# Design review: an antibody Fv against a Mycoplasmatota HMA domain-containing protein

Target sequence: MSTVYLRCKGIYPAGCVTAIEHVLYRQGITHFEYDVANKHAKVVFDENIVTVDQMLKKIREIGYDAEVAGLDEKDEW

Starting Fv: VH: EVQLVESGGGLVKPGGSLRLSCAASGFTYGFFLESWVRQTPEKRLEWVATINHRGNLIYFPDSVQGRFTISRDNAKNSLYLQMNSLRAEDTAVYYCARDEFVDYRLAMASWGQGTTVTVSS VL: DIVMTQTPLSLSVTPGQPASISCKSSQSLLHNDRFNKLNWYLQKPGQSPQLLIYLASNRASGVPDRFSGSGSGTDFTLKISRVEAEDVGVYYCLQSLGSSRTFGGGTKVEIK

Structure prediction before any mutation:
């Protein structure tokens, strides 16, 4: 299990966060949690099911633009 | 199809408080935004507040910031608007509305029938 | 804040004739994702608003094809190719570019 932090590029509309959550769950992520104070989304996923590049590609395909805000590549959960 | 029903409107004096409710029923996706939009006596539509399905993304315009609170009770599938320090200019018909996905894009497609709030001496 | 200006304020239309409504924004509604964040609504007498057009040009489910939306950036148009009696009401545009939302002032459509 890996963790990535995402945020919408530019303006952060409520619709962007909600749309991203929807499509990422459909791609098979394990957990989505939005941090209102830091304005980023924590995404927990299995790299054997979906990659960060696939997440970003799909987000762009549905009309939003997101970027990696942080990546924890070696996680001892 | 989602059905939205507002309640809690009434007559209130300036400076008073009122709590509006919006009960949702029918089919829905698990991901949405809900908003309060009011229609003034002059028929202008004004956005008042927005909250997401989780209750953790909340937005207000400056005109009501600090006076109004929006919340959800997901167990009851209900949306609330707590209005404090009410003013004459808050007089309106208050609608709840839900943004639902249309081809992975949100659009404010479902509206309730409205509840009337009158702020008058 | 984004200002939304609708013209005309009202229209009186003979049944079967076309109608056109303009919505102009004080800043571009074209988001970096390449979508214009502009919707159109109709409020029929005694009813709540109903969605007609989303993202400037997409008809909502169940909306007749005589309704069409066009435009980009700051200038948007709703057209009704042949007005019918059931089209009477007030039309509103809505911007939802950022976290805020702003409606236009409305355009009342009546039958002559």
């Amino acid at each position: 299990m890996s963790t990535v932090y995402l945020r919408c590029k530019g303006i952060y509309p409520a619709g962007c966060v909600t749309a991203i959550e929807h499509v990422l769950y459909r791609q098979g992520i394990t957990h989505f949690e939005y941090d209102v104070a830091n304005k980023h989304a924590k995404v927990v996923f299995d790299e054997n099911i979906v990659t960060v590049d696939q997440m970003l590609k799909k987000i762009r395909e549905i009309g939003y633009d997101a970027e990696v805000a942080g990546l924890d590549e070696k996680d001892e959960w | 199809e989602v059905q939205l029903v507002e309640s809690g409107g009434g007559l209130v004096k300036p400076g008073g408080s009122l709590r509006l409710s919006c009960a949702a029923s029918g089919f829905t996706y698990g991901f949405f935004l809900e908003s309060w939009v009011r229609q003034t006596p002059e028929k202008r539509l004004e956005w008042v507040a927005t909250i997401n399905h989780r209750g953790n993304l909340i937005y207000f315009p400056d005109s009501v910031q600090g006076r109004f609170t929006i919340s959800r009770d997901n167990a009851k599938n209900s949306l609330y608007l707590q209005m404090n320090s009410l003013r004459a200019e808050d007089t309106a018909v208050y609608y709840c509305a839900r943004d639902e996905f249309v081809d992975y894009r949100l659009a404010m497609a479902s509206w309730g029938q409205g509840t009337t709030v009158t702020v008058s001496s | 804040d984004i200002v939304m200006t609708q013209t005309p304020l009202s229209l009186s239309v003979t049944p079967g004739q076309p109608a056109s409504i303009s919505c102009k924004s004080s800043q571009s509604l074209l988001h970096n994702d390449r979508f214009n964040k502009l919707n159109w609504y109709l409020q029929k007498p005694g009813q709540s608003p109903q969605l007609l057009i989303y993202l400037a040009s997409n008809r909502a489910s169940g909306v007749p094809d005589r309704f069409s939306g066009s435009g980009s950036g700051t200038d948007f148009t709703l057209k009704i190719s042949r007005v019918e009696a059931e089209d009477v009401g007030v039309y509103y545009c809505l911007q939802s570019l950022g976290s805020s939302r702003t409606f236009g002032g409305g355009t009342k459509v009546e039958i002559k």

The site on the HMA domain-containing protein centred on the helical stretch from Gly15 to Arg26, flanked by Ala14 in a loop, Tyr34 on a strand and the segment from Ile62 to Tyr64. The heavy-chain CDRs covered the helix, while light-chain CDR1 lay against Gly63 and Tyr64.

Numbering is sequential along each chain, and residues without a heavy-chain or light-chain label belong to the target. All structures and binding outcomes were computed rather than measured. Each mutant was made from, and compared with, the best design up to that point, called the working design.

1. Heavy-chain Tyr59Trp + Tyr104Asp replaced a CDR2 tyrosine resting on Ala14 and a CDR3 tyrosine that touched Val23, Arg26 and Ile62 and hydrogen-bonded to Arg26. The mutant was predicted to bind more tightly and became the working design. The tryptophan stayed on Ala14, while the aspartate touched Val23, hydrogen-bonded to His22 and formed salt bridges with Arg26 and Lys58. Either the broader ring or the complementary charge could have been responsible.

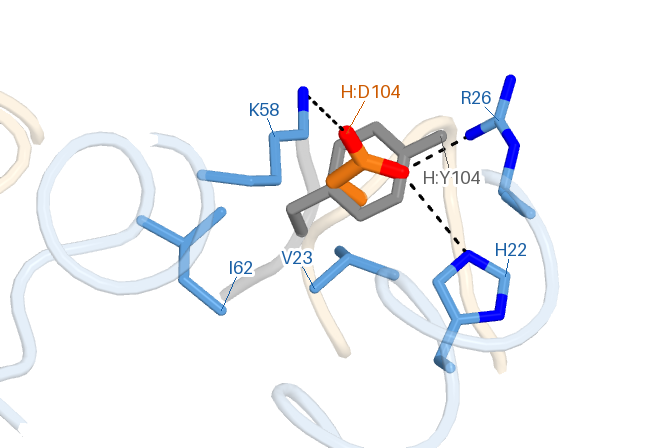
Heavy-chain Tyr104Asp, with the old side chain in gray, the new one in orange and target His22, Val23, Arg26, Lys58 and Ile62 in blue. Throughout, dashed lines are the polar contacts of just the one model drawn; the description keeps to bonds found in a majority of the models.

2. Light-chain His31Tyr changed a CDR1 residue lying against Gly63 and Tyr64. The modelled interface improved greatly, and the edit was kept. The tyrosine held those contacts and also reached Pro13, which suggested that the longer ring could span the target loops on that side.

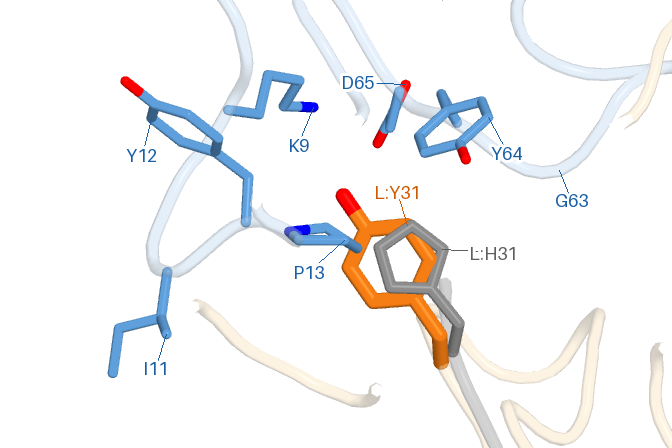
Light-chain His31Tyr near target Pro13, Gly63 and Tyr64, with the old binder laid onto the new pose.

3. Heavy-chain Phe31Val removed a CDR1 ring that covered Glu21, His22 and Tyr25. Predicted binding was about the same, and the working design stood. Valine touched Thr18, Glu21 and His22 but not Tyr25, and some contacts elsewhere lapsed, including the salt bridge to Lys58. The contacts did not clearly explain why these losses were tolerated.

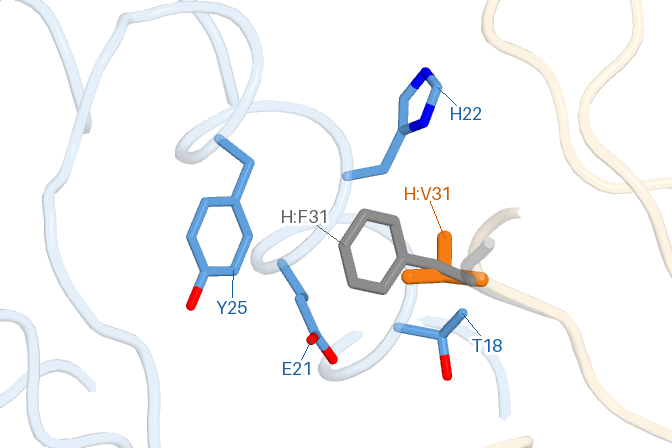
Heavy-chain Phe31Val with target Thr18, Glu21, His22 and Tyr25.

4. Light-chain Arg34Lys exchanged a CDR1 arginine that hydrogen-bonded to the backbone of Arg60. The edit was expected to make little difference and was not adopted. Lysine kept the positive charge but only grazed Arg60, so that hydrogen bond probably contributed little.

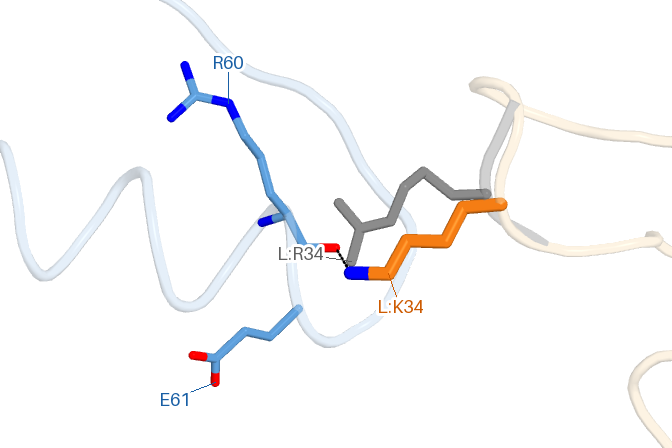
Light-chain Arg34Lys beside target Arg60 and Glu61.

5. Heavy-chain Asn52Tyr + light-chain Phe35Asp altered a CDR2 asparagine that just reached Thr18 and a CDR1 phenylalanine lying across Glu61, Ile62 and Gly63. This mutant was a better predicted binder, and both edits were carried forward. The tyrosine settled on Val17 and Thr18 and hydrogen-bonded to Glu21, whereas the aspartate merely brushed Ile62 and Gly63. Heavy-chain Arg54, Asn56 and Arg105 gained hydrogen bonds to the target backbone, although the Lys58 salt bridge was lost. A better-seated heavy-chain CDR2 was a plausible cause, but neither edit was tested alone.

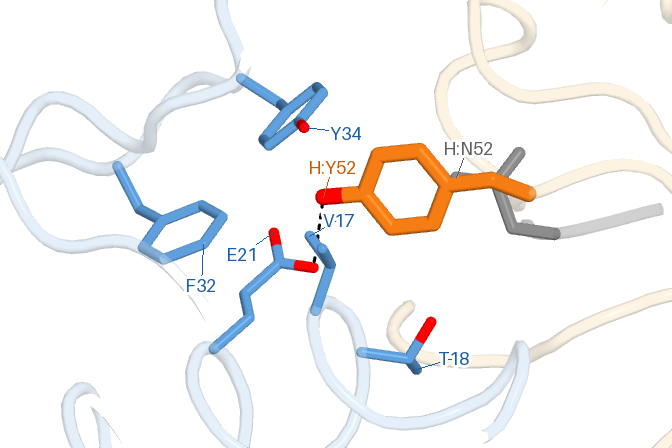
Heavy-chain Asn52Tyr among target Val17, Thr18, Glu21, Phe32 and Tyr34.

6. Heavy-chain Phe31Leu + Asn56Phe replaced the ring over Glu21, His22 and Tyr25, along with a CDR2 asparagine that touched Val36 and hydrogen-bonded to the Tyr34 backbone. The modelled interface deteriorated sharply, and the pair was dropped. Leucine fell short of Tyr25. The new phenylalanine lay against Tyr34 and Val36 but had no polar group to offer the backbone, and heavy-chain His53 and Arg54 also lost hydrogen bonds. Since valine had been tolerated at heavy-chain position 31, disruption of the polar CDR2 contacts seemed the likelier cause.

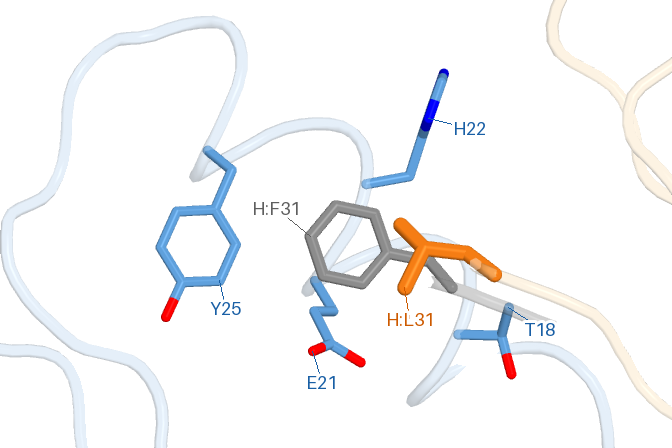
Heavy-chain Phe31Leu with target Thr18, Glu21, His22 and Tyr25.

7. Heavy-chain Arg54Gly + Trp59Leu took away an arginine that formed a salt bridge with Glu21 and a hydrogen bond to the Phe32 backbone, as well as the indole on Ala14. The mutant was predicted to bind more weakly and was set aside. Glycine made no lasting contact, and leucine touched Tyr12 instead of Ala14. Lost polar contacts, a more flexible loop or the missing ring could each have contributed.

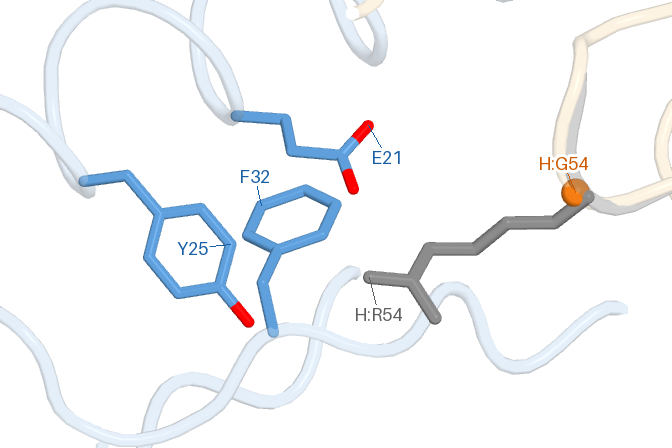
Heavy-chain Arg54Gly near target Glu21, Tyr25 and Phe32.

8. Heavy-chain Phe31Ile + Leu106Gly changed the ring on Glu21, His22 and Tyr25 together with a CDR3 leucine seated on Gly15 and Thr18. The combination was expected to hurt and was not kept. Isoleucine touched Thr18, Glu21 and His22, just as the tolerated valine had, while glycine lost hold of the target. That pointed toward the missing leucine, although the pairing could not prove it.

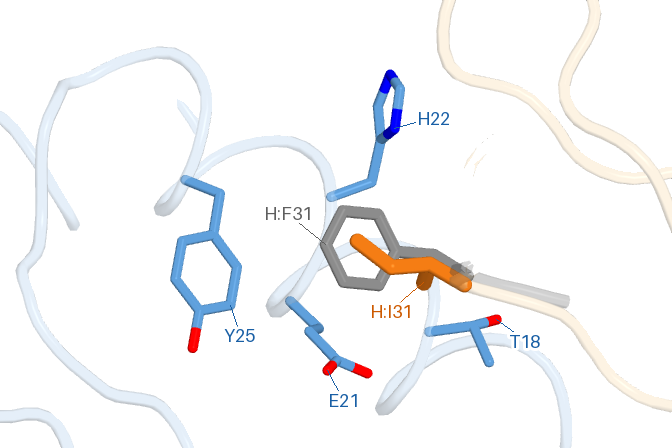
Heavy-chain Phe31Ile with target Thr18, Glu21, His22 and Tyr25.

9. Heavy-chain Trp59Gln put a flexible amide in place of the indole resting on Ala14. The result was a poorer predicted binder, so tryptophan stayed. Glutamine touched Tyr12 and Pro13 and hydrogen-bonded to the Ala14 backbone, but light-chain Tyr31 left Pro13 and light-chain Lys37 lost its hydrogen bond to Tyr64. The new polar contact apparently could not make up for losing a broad surface over the alanine methyl group and disturbing the neighbours.

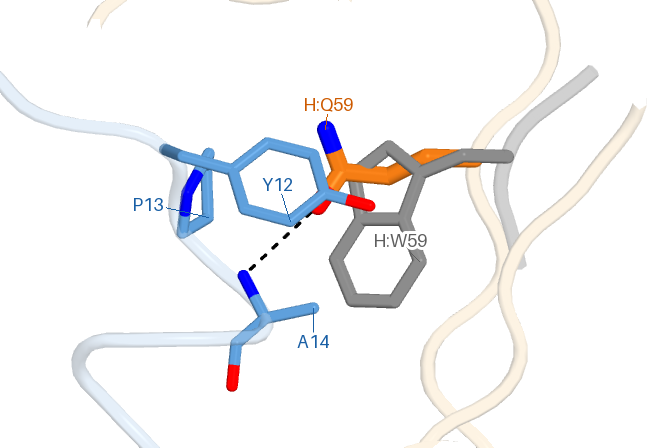
Heavy-chain Trp59Gln beside target Tyr12, Pro13 and Ala14.

10. Heavy-chain His53Lys replaced a CDR2 histidine that hydrogen-bonded to Glu21. Binding was predicted to be much weaker, and the edit was rejected. Despite carrying a charge opposite to that of Glu21, lysine found no stable partner, and heavy-chain Arg54 lost its bond to the Phe32 backbone. The position seemed to depend on the shape and hydrogen-bond geometry of the compact ring.

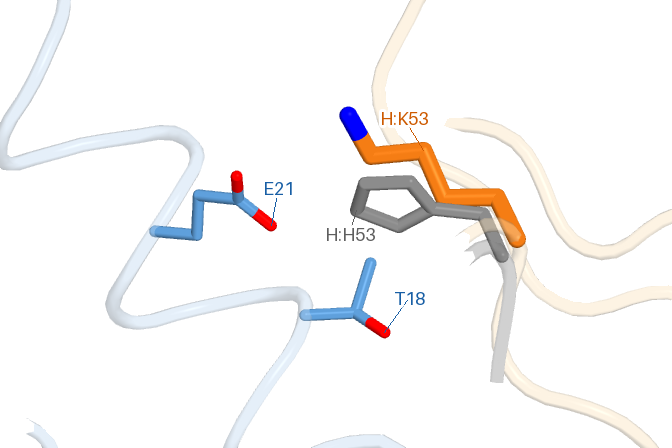
Heavy-chain His53Lys near target Thr18 and Glu21.

11. Heavy-chain Leu106Ser placed a small polar residue where leucine had covered Gly15 and Thr18. The modelled interface deteriorated markedly, and leucine was retained. Serine only skimmed Thr18, and new contacts from heavy-chain Tyr29, Leu33 and Tyr52 did not compensate. Because Gly15 has no side chain, the binder probably had to supply the nonpolar bulk there, a reading that also fitted mutant 8.

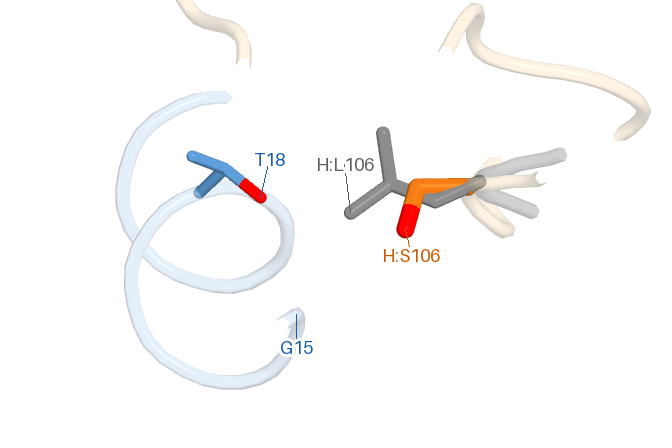
Heavy-chain Leu106Ser with target Gly15 and Thr18.

12. Heavy-chain Tyr52Arg + Phe101Tyr changed the tyrosine that lay on Val17 and Thr18 and bonded to Glu21, plus a CDR3 ring against Thr18, Ala19 and His22. The mutant was predicted to bind more weakly and went no further. Arginine formed a salt bridge with Glu21, and each new side chain hydrogen-bonded to Thr18. However, the arginine did not cover Val17, and the bonds to the Phe32 and Tyr34 backbone disappeared. The added polar contacts may have come at the expense of CDR2 fit, though neither edit could be singled out.

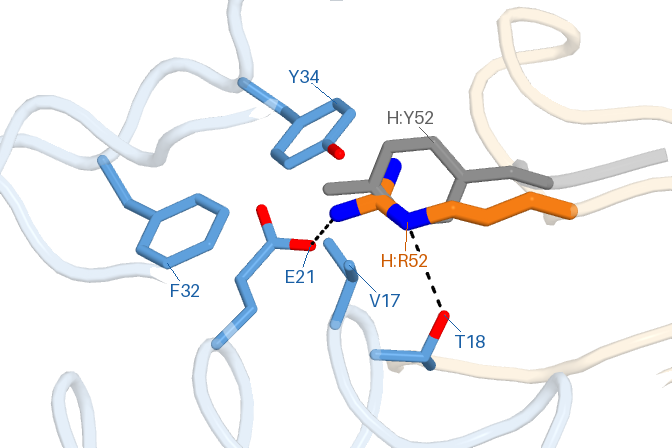
Heavy-chain Tyr52Arg among target Val17, Thr18, Glu21, Phe32 and Tyr34.

13. Heavy-chain Arg54Met substituted a long neutral side chain for the arginine bound to Glu21 and the Phe32 backbone. Predicted binding hardly moved, and the working design kept arginine. Methionine made no persistent contact, so the salt bridge appeared dispensable. The decline in mutant 7 therefore more likely came from glycine's flexibility or the loss of tryptophan.

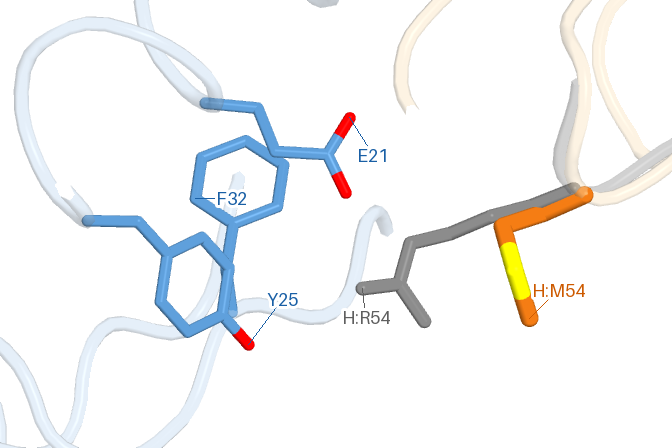
Heavy-chain Arg54Met near target Glu21, Tyr25 and Phe32.

14. Heavy-chain Asp104Tyr restored the starting residue in place of the aspartate that hydrogen-bonded to His22 and paired with Arg26. The reversal was expected neither to help nor to hurt appreciably, and aspartate remained. Tyrosine gave up those polar contacts and leaned on Ile62. This hinted that heavy-chain Trp59 had mattered more in mutant 1, although the surrounding design had since changed.

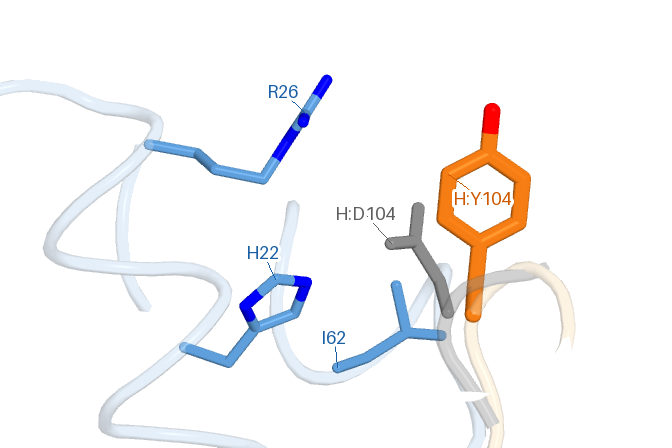
Heavy-chain Asp104Tyr with target His22, Arg26 and Ile62.

15. Light-chain Leu97Ile altered a CDR3 residue in glancing contact with Tyr12 and Pro13. The mutant was a comparable predicted binder and was not taken up. Isoleucine touched the same residues just as lightly, so moving the side-chain branch probably changed little at the interface.

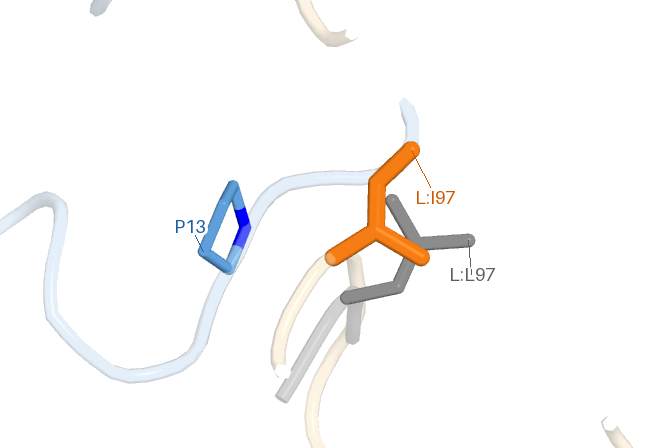
Light-chain Leu97Ile beside target Pro13.

16. Heavy-chain Arg105Ala shortened a CDR3 arginine that lay on Ile62 and hydrogen-bonded to its backbone. The modelled interface improved, and this mutant became the working design. Alanine had no consistent contact with the target, while light-chain Arg34 gained contact with Ile62 and released the Arg60 backbone. Relief of crowding or of repulsion between the arginines was possible, but the contacts alone did not explain the gain.

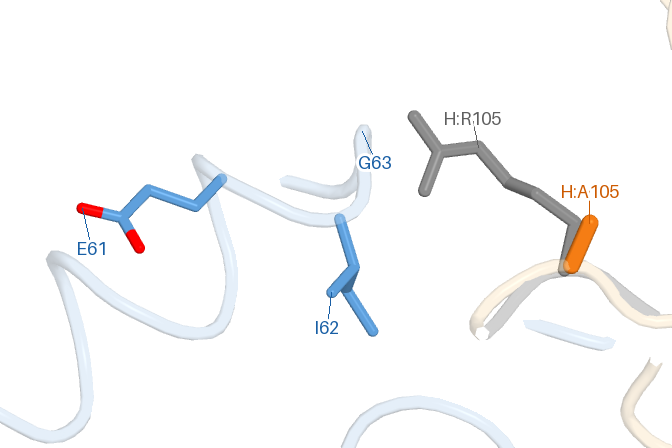
Heavy-chain Arg105Ala near target Glu61, Ile62 and Gly63.

17. Heavy-chain Asn56Asp + Trp59Tyr changed the asparagine that touched Val36 and bonded to the Tyr34 backbone, and returned the ring on Ala14 to its starting form. The mutant was a far poorer predicted binder and was discarded. Contact with Val36 and Ala14 survived, but the backbone bond was lost and heavy-chain His53 no longer pressed against Glu21. Aspartate lacks the amide's hydrogen-bond donor, which may have mattered as in mutant 6, and the smaller ring may have added to the cost.

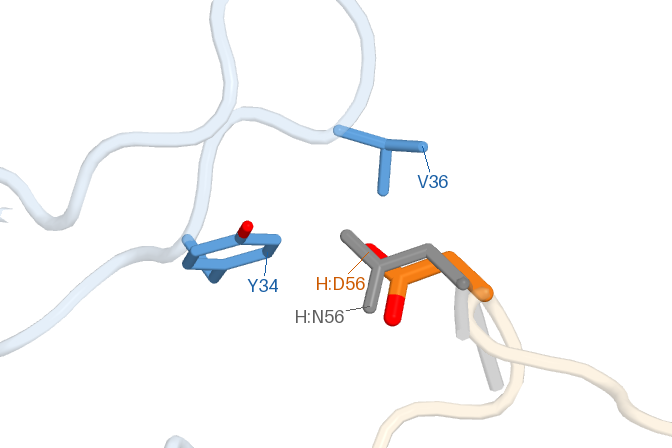
Heavy-chain Asn56Asp with target Tyr34 and Val36.

18. Light-chain Arg34Lys + Ser96Arg replaced an arginine that by then touched Ile62 and Gly63 and bonded to the Glu61 backbone, and a CDR3 serine that grazed Pro13. The pair was expected to hurt and was not adopted. Lysine kept the Glu61 bond and the Gly63 contact but lost Ile62, the new arginine engaged nothing steadily, and light-chain Tyr31 left Tyr12. The bulky arginine was the likelier cause, although the lysine edit had been tolerated only in an earlier design.

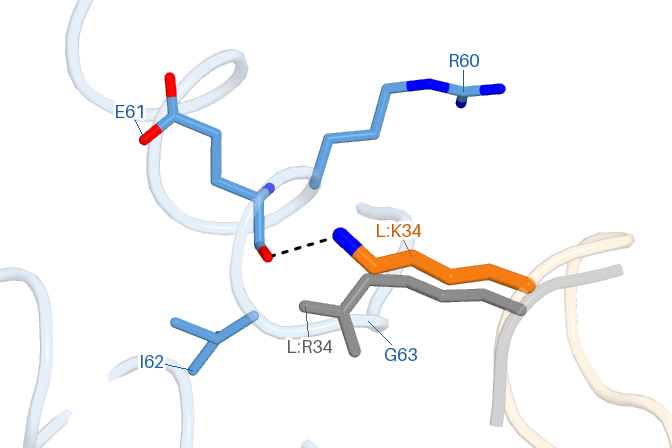
Light-chain Arg34Lys alongside target Arg60, Glu61, Ile62 and Gly63.

The best design overall was mutant 16, which carried heavy-chain Asn52Tyr + Tyr59Trp + Tyr104Asp + Arg105Ala and light-chain His31Tyr + Phe35Asp. It was predicted to bind far more tightly than the starting Fv, and its interface was modelled with confidence.

Final Fv: VH: EVQLVESGGGLVKPGGSLRLSCAASGFTYGFFLESWVRQTPEKRLEWVATIYHRGNLIWFPDSVQGRFTISRDNAKNSLYLQMNSLRAEDTAVYYCARDEFVDDALAMASWGQGTTVTVSS VL: DIVMTQTPLSLSVTPGQPASISCKSSQSLLYNDRDNKLNWYLQKPGQSPQLLIYLASNRASGVPDRFSGSGSGTDFTLKISRVEAEDVGVYYCLQSLGSSRTFGGGTKVEIK

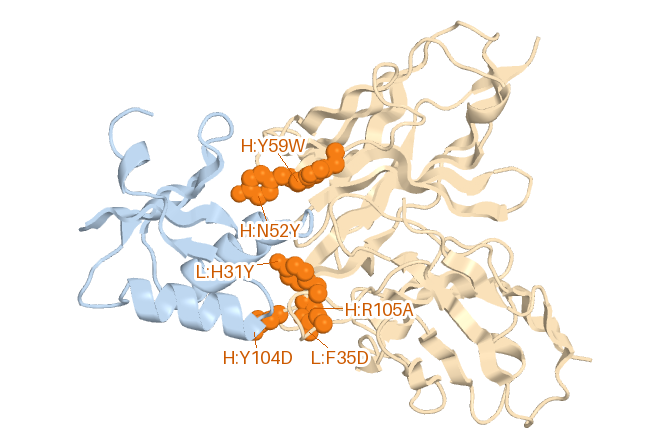
The whole final complex, with the target in pale blue, the binder in pale orange and the side chains that differ from the start as orange spheres.

Against this target, the predictions favored large nonpolar or aromatic side chains over the small residues from Pro13 to Thr18. Single edits supported light-chain Tyr31 between Pro13 and Tyr64, heavy-chain Trp59 on Ala14 and heavy-chain Leu106 on Gly15 and Thr18. Support for heavy-chain Tyr52 and Phe101 on the helix came only from paired edits. The predictions also favored well-placed hydrogen bonds, most clearly from heavy-chain His53 to Glu21 and probably from heavy-chain Asn56 to the Tyr34 backbone.

Salt bridges counted for less in the models: those from heavy-chain positions 54 and 104 could each be given up at little cost, as could the ring at heavy-chain position 31. Alanine was preferred to arginine at heavy-chain position 105. The predictions argued against shrinking heavy-chain Trp59 or Leu106, against replacing the amide of heavy-chain Asn56, and against trading a fitted ring near Glu21 for lysine or arginine merely to match its charge.